The starting design is a 65-residue helical minibinder that lays its second and third helices against thiol-disulphide oxidoreductase DCC from Betaproteobacteria.

Target: MLKTMKITVLFDGKCGVCSKEISFYKRVAPKGHFIWQDVNSIDSKEKYNIELHTALKHLHVIDNEKIFIGVDAFARIWKNITYFKFLSFLIQLPLIYSLAKYFYNIFAEYRYKRLKHCQILEKEAK

Starting design: QEEEEEKKELVRAISETAEELAEQGNVDLALIFGYFFFMFLGAFLSDELMEELLESFERIAEKDQ

Folding the sequences together gives this model.
Amino acid sequence: MLKTMKITVLFDGKCGVCSKEISFYKRVAPKGHFIWQDVNSIDSKEKYNIELHTALKHLHVIDNEKIFIGVDAFARIWKNITYFKFLSFLIQLPLIYSLAKYFYNIFAEYRYKRLKHCQILEKEAK
Amino acid sequence: QEEEEEKKELVRAISETAEELAEQGNVDLALIFGYFFFMFLGAFLSDELMEELLESFERIAEKDQ
């Protein structure tokens, strides 16, 4: 049978909050199931066909060639960590999902606009 | 100084609570509890204290495996 494919998590390694969250996952997640990819150290467009500004703005998860973004990315990570499967179920309930998307989008926009490396990238793109 | 000692006590309490939950067989709850406290307290704790929390949670996950 084919090997189980690993789950790739694209994160912003220069973002303090993002890095702390990924540090937690690295310590408790099953070994060998995840590829933790700092988007600042690779060409995400070339390797994953995901624009850098998009990858810096929202968390991305690639699982079986499907791309999960934002809240969906968190739900996918949690689904693949045994201890957090119940949390993955909860975040996908309609009301909770809607609230999570609303607040995550506000947080993500705020974070993206404040970070120096994101601001520099935006200036270069224009 | 007094505030820093309070933070050290908080980290110890969180770690002990998570380890107690894990010993009771509630590893899922221990790590979910740990995750939310780690994320909420990250802005207020030093890197050293954050590392202590991560080591505690890692030990819990390793024992379960």

Helix 2 covers an aromatic patch that includes the target's F24, W78, Y83 and F84, while helix 3 sets two glutamates beside the target's R27. All structures and outcomes here come from computational predictions assessed at the interface, not from measurement.

## Design 1: I32Q, A43P

In helix 2, I32 rests on the target's F84, and A43 grazes its K20. With I32Q and A43P, the predicted interface is likely worse than the starting one. The binder shifts, Q32 hydrogen-bonds to the target backbone at Y83 and L87, and P43 meets F103, I106 and F107. Proline may strain the helix, but the two effects cannot be separated.

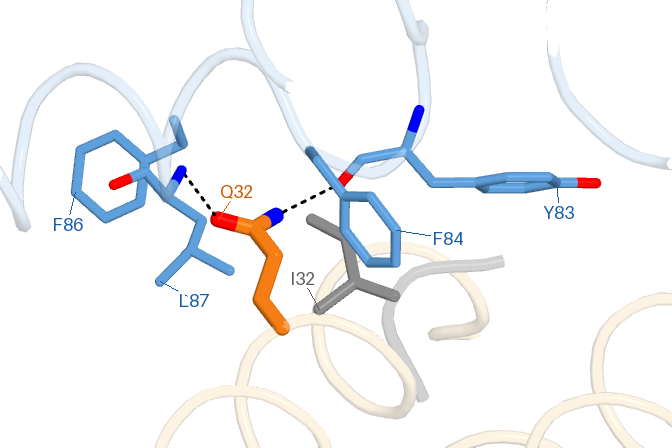
I32Q beside target Y83, F84, F86 and L87, with the old side chain gray, the new one orange and target residues blue. Throughout, dashed lines are the polar contacts of just the one model drawn; the text follows the consensus of the predictions, so the two can differ.

## Design 2: V27Y, G34S, F38L, A61M

V27 touches the target's Y83, G34 brushes F24, F38 lies on K20 and F24, and A61 meets V28. This variant's affinity is estimated to be far lower than the starting design's. No reliable binding mode emerges, so contacts cannot explain the loss.

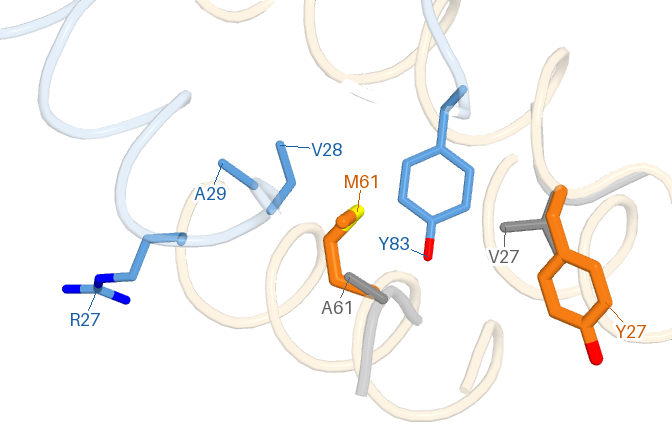
A61M and V27Y, overlaid on the earlier pose, near target R27, V28 and Y83.

## Design 3: I32Y, L54Y, A61F, Q65W

All four edits introduce aromatic rings. Beforehand, I32 contacts the target's F84, L54 its S23, F24 and R27, and A61 its V28, while Q65 just reaches Y83. If tested, this design is expected to finish far behind the start. Its placement is uncertain, and crowding is only a guess at the cause.

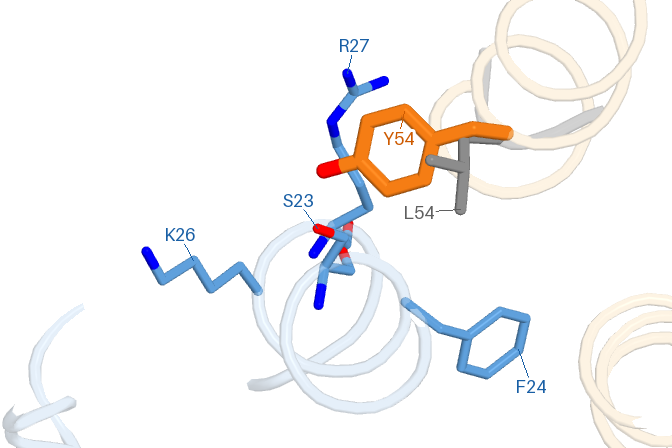
L54Y, overlaid on the earlier pose, near target S23, F24 and R27.

## Design 4: A43M, E51L, A61E, Q65N

E51 forms a salt bridge with the target's R27 and A61 touches V28, while A43 and Q65 skim K20 and Y83, respectively. Given these edits, the model expects greatly diminished binding relative to the start. Leucine cannot keep the salt bridge, but without a trustworthy pose no single edit can be blamed.

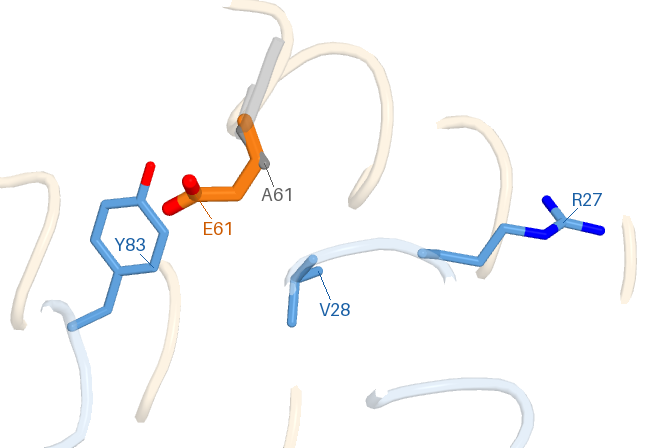
A61E, overlaid on the earlier pose, near target R27, V28 and Y83.

## Design 5: I32Q, Y35M

I32 sits on the target's F84. Y35 lies among the target's F24, Y25, W78 and F84, hydrogen-bonding to E21 and Y25. Carrying I32Q and Y35M, the binder is predicted to be far stronger than the start, and both edits are kept.

The pose shifts. M35 gives up the hydrogen bonds but keeps all four aromatic neighbours and adds the target's L87, while Q32 bonds to the backbone of Y83, F86 and L87. Flexible methionine may fit this pocket better than a rigid ring, with glutamine fastening its edge, though the gain belongs to the pair.

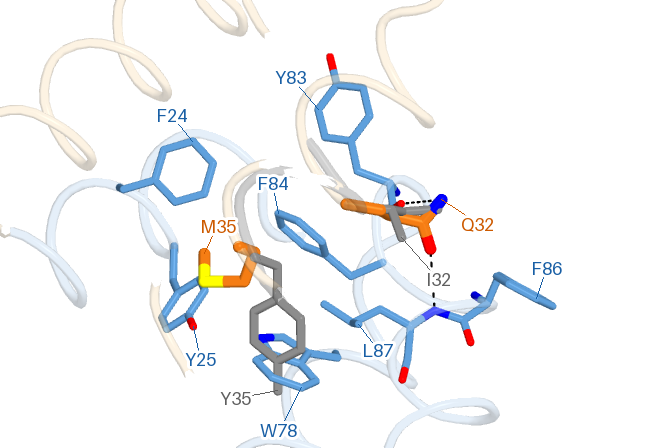
Y35M and I32Q, with the old binder overlaid on the new pose, among target F24, Y25, W78, Y83, F84 and L87.

## Design 6: E23D, A43P

The binder's E23, in helix 1, has no consistent target contact, and A43 now rests on the target's I106 and F107. With E23D and A43P, the computed interface is likely far worse than that of the best design so far. P43 trades I106 for F103, and the binder's E58 stops packing against R27. Both new residues are poorer helix formers, which may matter more than these contacts.

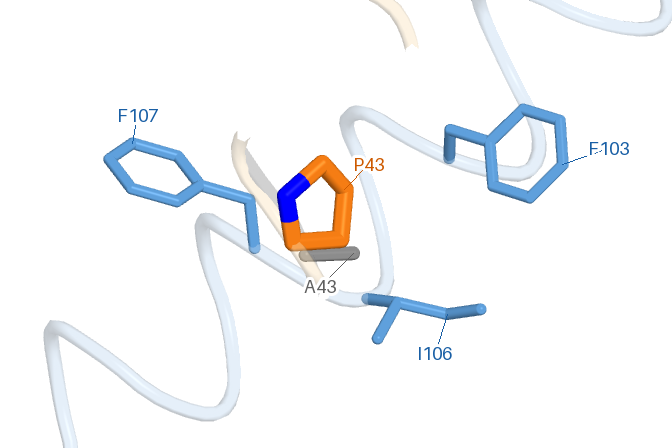
A43P beside target F103, I106 and F107.

## Design 7: M39F, A43P

M39, in helix 2, touches the target's F74 and W78, and A43 its I106 and F107. Estimated affinity is close to that of the best design so far, so neither edit is kept. F39 additionally reaches the target's A100 and Y104, and P43 again meets F103 and F107. A better-filled pocket may be offsetting a cost from proline.

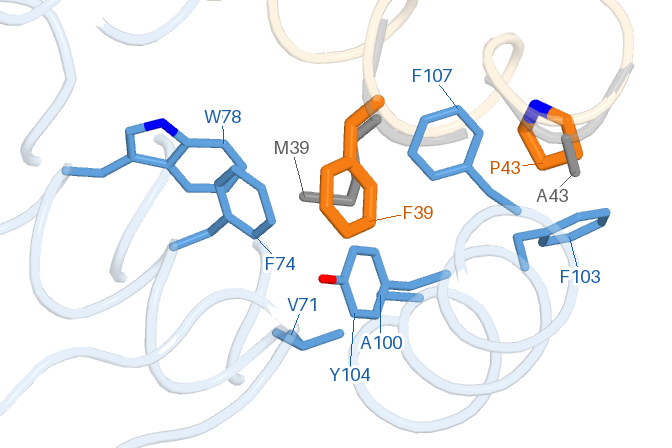
M39F and A43P near target F74, W78, A100, F103, Y104 and F107.

## Design 8: M39F, F40M, G42A, E55D

M39 contacts the target's F74 and W78, and F40 spans I91, I96, L99, A100 and F103. G42 scarcely reaches F107, while E55, in helix 3, leans on K20 and pairs with its charge. In a test, this design would be expected to come out ahead of the best design so far, and all four edits carry forward.

F39 now lies among the target's V71, F74, W78, A100 and Y104. M40 retains L99, A100 and F103, A42 settles on F107, and D55 keeps the salt bridge. Fuller packing by F39 and alanine's preference for helices are plausible contributors, though neither is isolated.

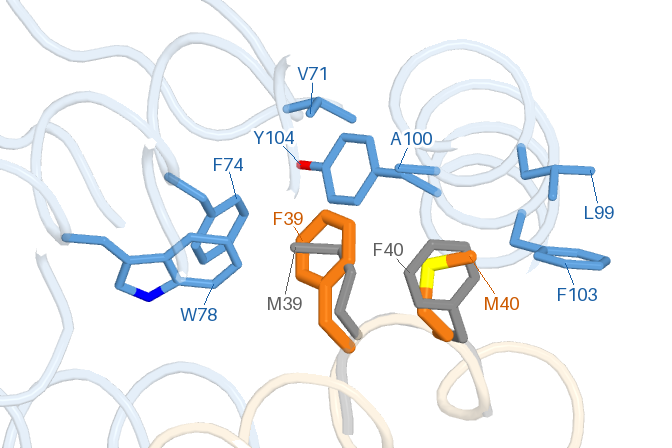
F40M and M39F among target V71, F74, W78, L99, A100, F103 and Y104.

## Design 9: F39W, L54Y

F39 occupies that hydrophobic pocket, and L54 lies against the target's K20 and E21. Given F39W and L54Y, modelled binding falls sharply from the best design so far. W39 loses the target's A100, and the binder's Q32, F36 and F38 also shed contacts, although Y54 hydrogen-bonds to E21. The larger rings may prop the surfaces apart.

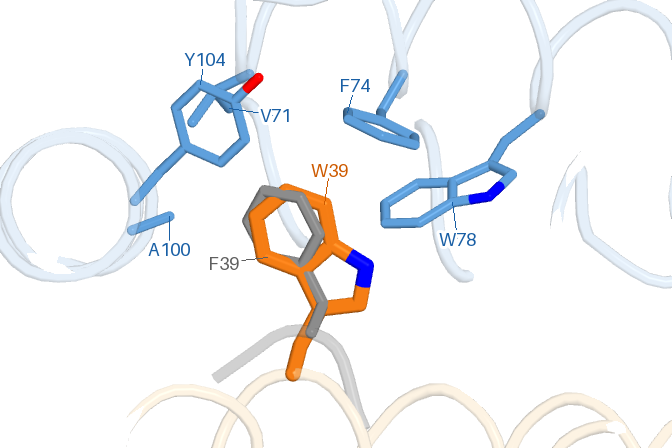
F39W among target V71, F74, W78, A100 and Y104.

## Design 10: A43D, D47N

A43 touches the target's I106 and F107, while D47, in helix 3, meets V17 and forms a salt bridge with R114. Carrying A43D and D47N, the binder is predicted to be weaker than the best design so far. D43 adds a hydrogen bond to the F107 backbone, but N47 loses R114. Both the broken ion pair and a charge against greasy side chains could be costly.

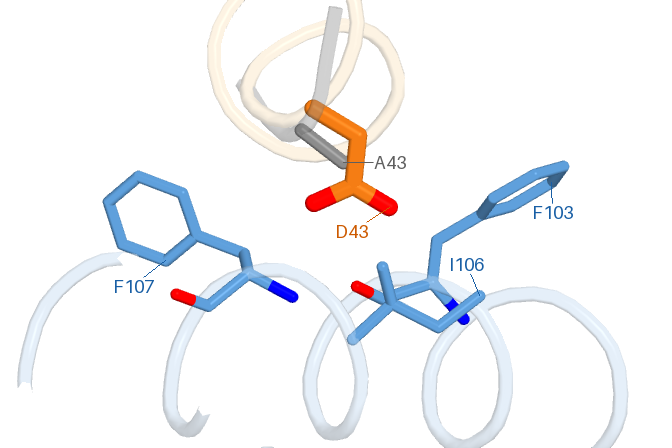
A43D beside target F103, I106 and F107.

## Design 11: F36Y, F38V, A43L, D64F

F36 covers the target's L87, L90 and I91, F38 touches E21, A43 meets I106 and F107, and D64 hydrogen-bonds to Y83. The modelled interface is likely much poorer than that of the best design so far. L43 keeps its neighbours, but Y36, V38 and F64 all disengage, which probably loosens the grip in several places.

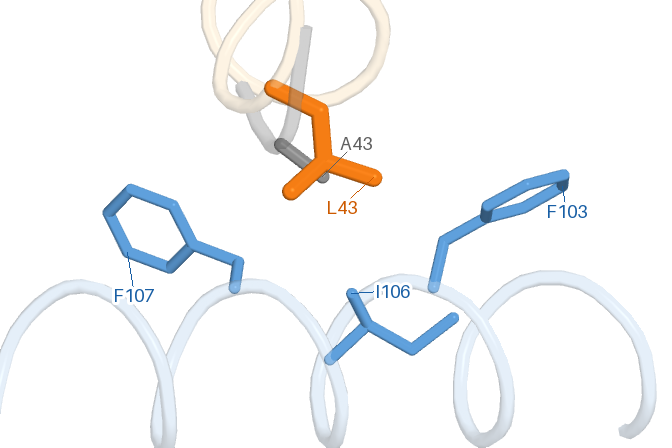
A43L beside target F103, I106 and F107.

## Design 12: V27P, D28E, F36I, F39I

V27 and D28 rest on the target's Y83, F36 on the patch around L90, and F39 in the pocket beside F74. Affinity is estimated to be far below that of the best design so far. E28 holds Y83, but P27 hardly reaches it, I36 keeps only L87, and I39 only W78. Isoleucine seems too short to replace these rings, and proline may add to the damage.

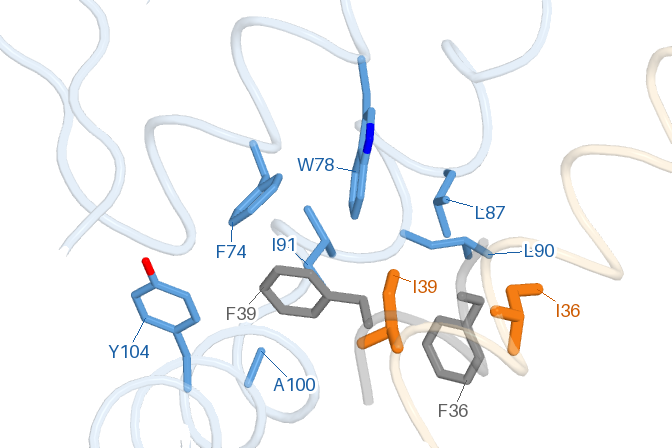
F39I and F36I near target F74, W78, L87, L90, I91 and Y104.

## Design 13: V27L, L31I, F44A, F57L

V27 touches the target's Y83, L31 its Y83 and F84, F44 its F103, and F57 its F24. If tested, this design is predicted to trail the best design so far by a wide margin. I31 adds F24 and L57 retains it, but L27 and A44 lose their partners. Losing these contacts at both ends of helix 2 may explain the drop.

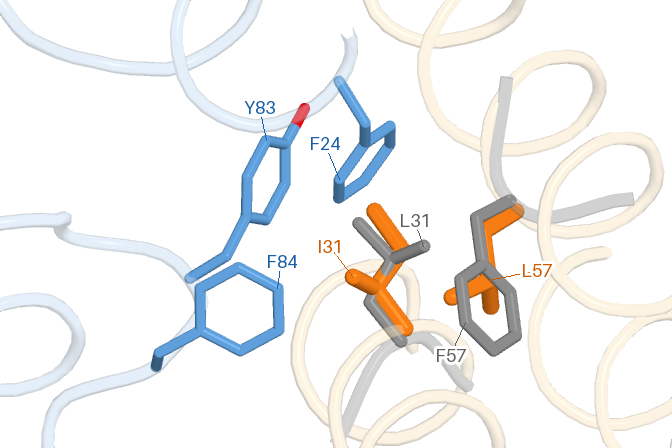
L31I and F57L beside target F24, Y83 and F84.

## Design 14: F36T, A43M, F44E, F57Y

F36 lies on the target's L87, L90 and I91, A43 on I106 and F107, F44 on F103, and F57 on F24. With these edits, the model expects much weaker binding than for the best design so far. It cannot place the binder with confidence, perhaps because polar side chains now face hydrophobic surface.

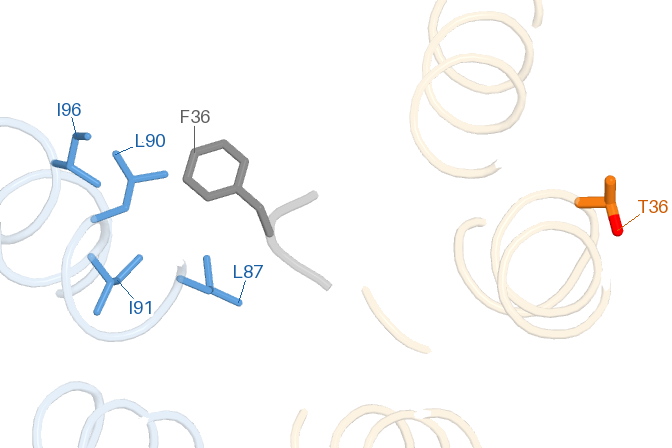
F36T, overlaid on the earlier pose, near target L87, L90, I91 and I96.

## Design 15: M35E, A43L

M35 nestles among the target's F24, Y25, W78, F84 and L87, and A43 against I106 and F107. Carrying M35E and A43L, the binder is predicted to be far weaker than the best design so far. L43 adds the target's F103. E35 hydrogen-bonds to Y25 but brings negative charge close to the target's E21, so repulsion and the cost of burying a carboxylate are likely factors.

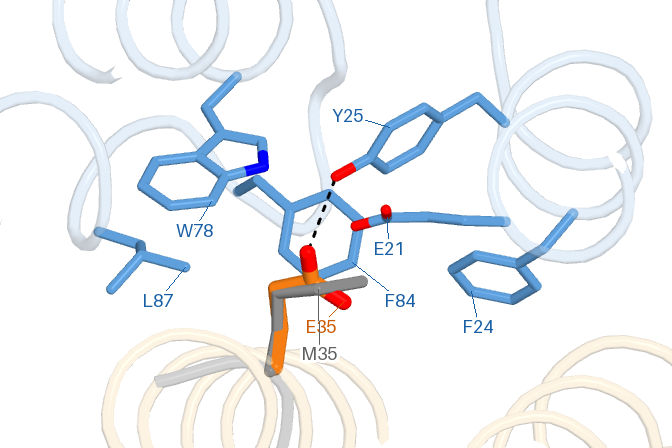
M35E among target E21, F24, Y25, W78, F84 and L87.

## Design 16: F38V, F44Y

F38 leans on the target's E21 and F44 on its F103. With F38V and F44Y, the computed interface likely rates far below that of the best design so far. Neither replacement holds a steady contact, and the binder's M50 and E51 lose F107 and V17, respectively. Valine may lack the reach, and tyrosine's hydroxyl may suit its surroundings poorly.

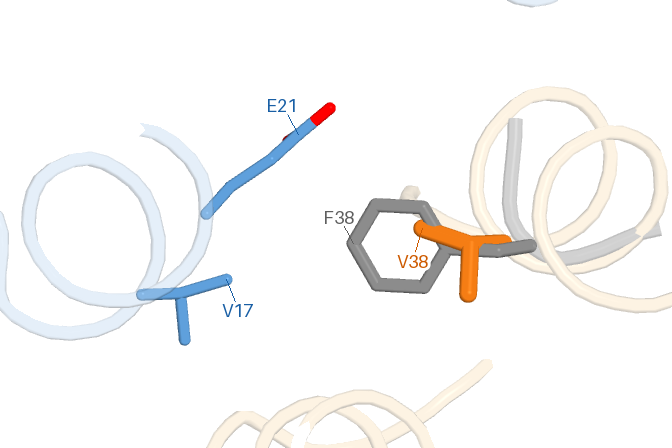
F38V near target V17 and E21.

## Design 17: Q32M, F38K, F39M, D64W

Q32 hydrogen-bonds to the target backbone and D64 to Y83, while F38 touches E21 and F39 fills its pocket. This variant's estimated affinity is much lower than that of the best design so far. K38 gains a salt bridge with E21, but M32 loses the backbone bonds, M39 reaches only F74 and W78, and W64 comes away. One new ion pair apparently cannot repay those losses.

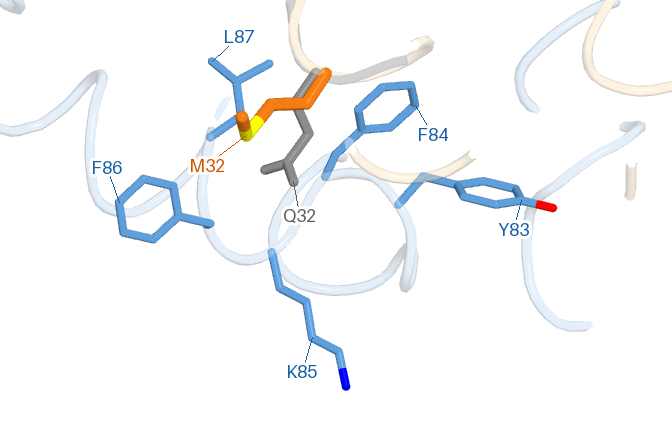
Q32M beside target Y83, F84, F86 and L87.

## Design 18: A42D, D47N

A42 sits on the target's F107, and D47 touches V17 and pairs with R114. In a test, this design would be expected to fall behind the best design so far. D42 gains a salt bridge with the target's R111, but N47 loses R114, and the binder's A43, M50 and E51 give up some packing. The new bridge seems a poor exchange.

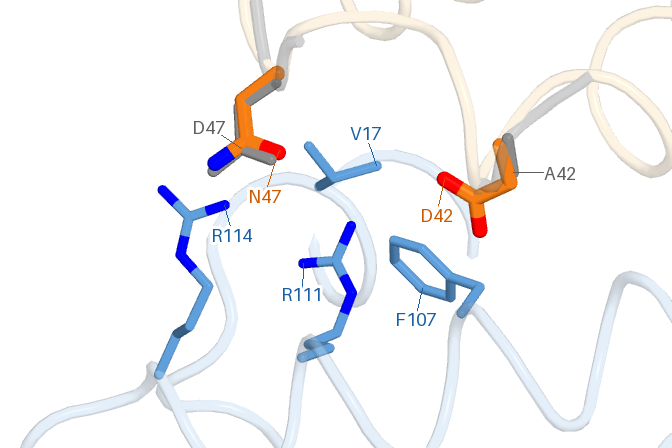
D47N and A42D near target V17, F107, R111 and R114.

## The final design

The best overall is design 8, which carries I32Q, Y35M, M39F, F40M, G42A and E55D. Its interface is confidently modelled, and it is predicted to bind far better than the start.

Final design: QEEEEEKKELVRAISETAEELAEQGNVDLALQFGMFFFFMLAAFLSDELMEELLDSFERIAEKDQ

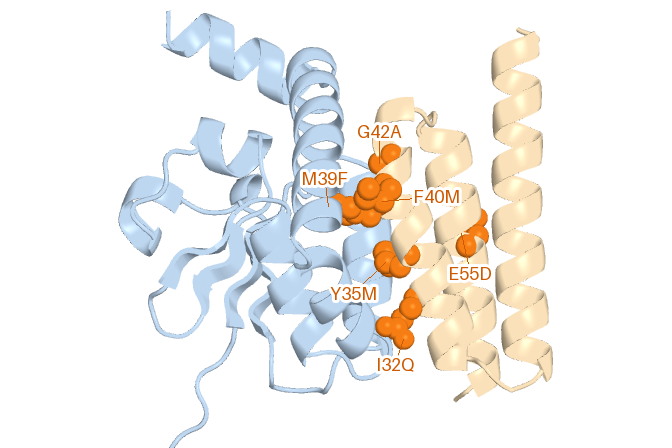
The final complex, with the target pale blue, the binder pale orange and side chains that differ from the start as orange spheres.

The predictions favor a hydrophobic face on helix 2, sized to the target's pockets. That means methionine at binder position 35 among the aromatics, and phenylalanine at 39 between the target's F74, W78 and Y104. Around them sit phenylalanines at 36, 38 and 44, methionine at 40, and alanines at 42 and 43. Polar residues are favored where they have partners: glutamine at 32 for the target backbone, and acidic side chains at 47, 55, 58 and 64 for the target's R114, K20, R27 and Y83, respectively.

The predictions go against designs that put an acid at 35, 42 or 43, remove the charge at 47, or shrink, enlarge or hydroxylate these phenylalanines. No design with proline in helix 2 comes out ahead. Because the edits always come in groups, each single-position preference is an inference, but together they favor preserving close hydrophobic packing over trading it for another hydrogen bond or salt bridge.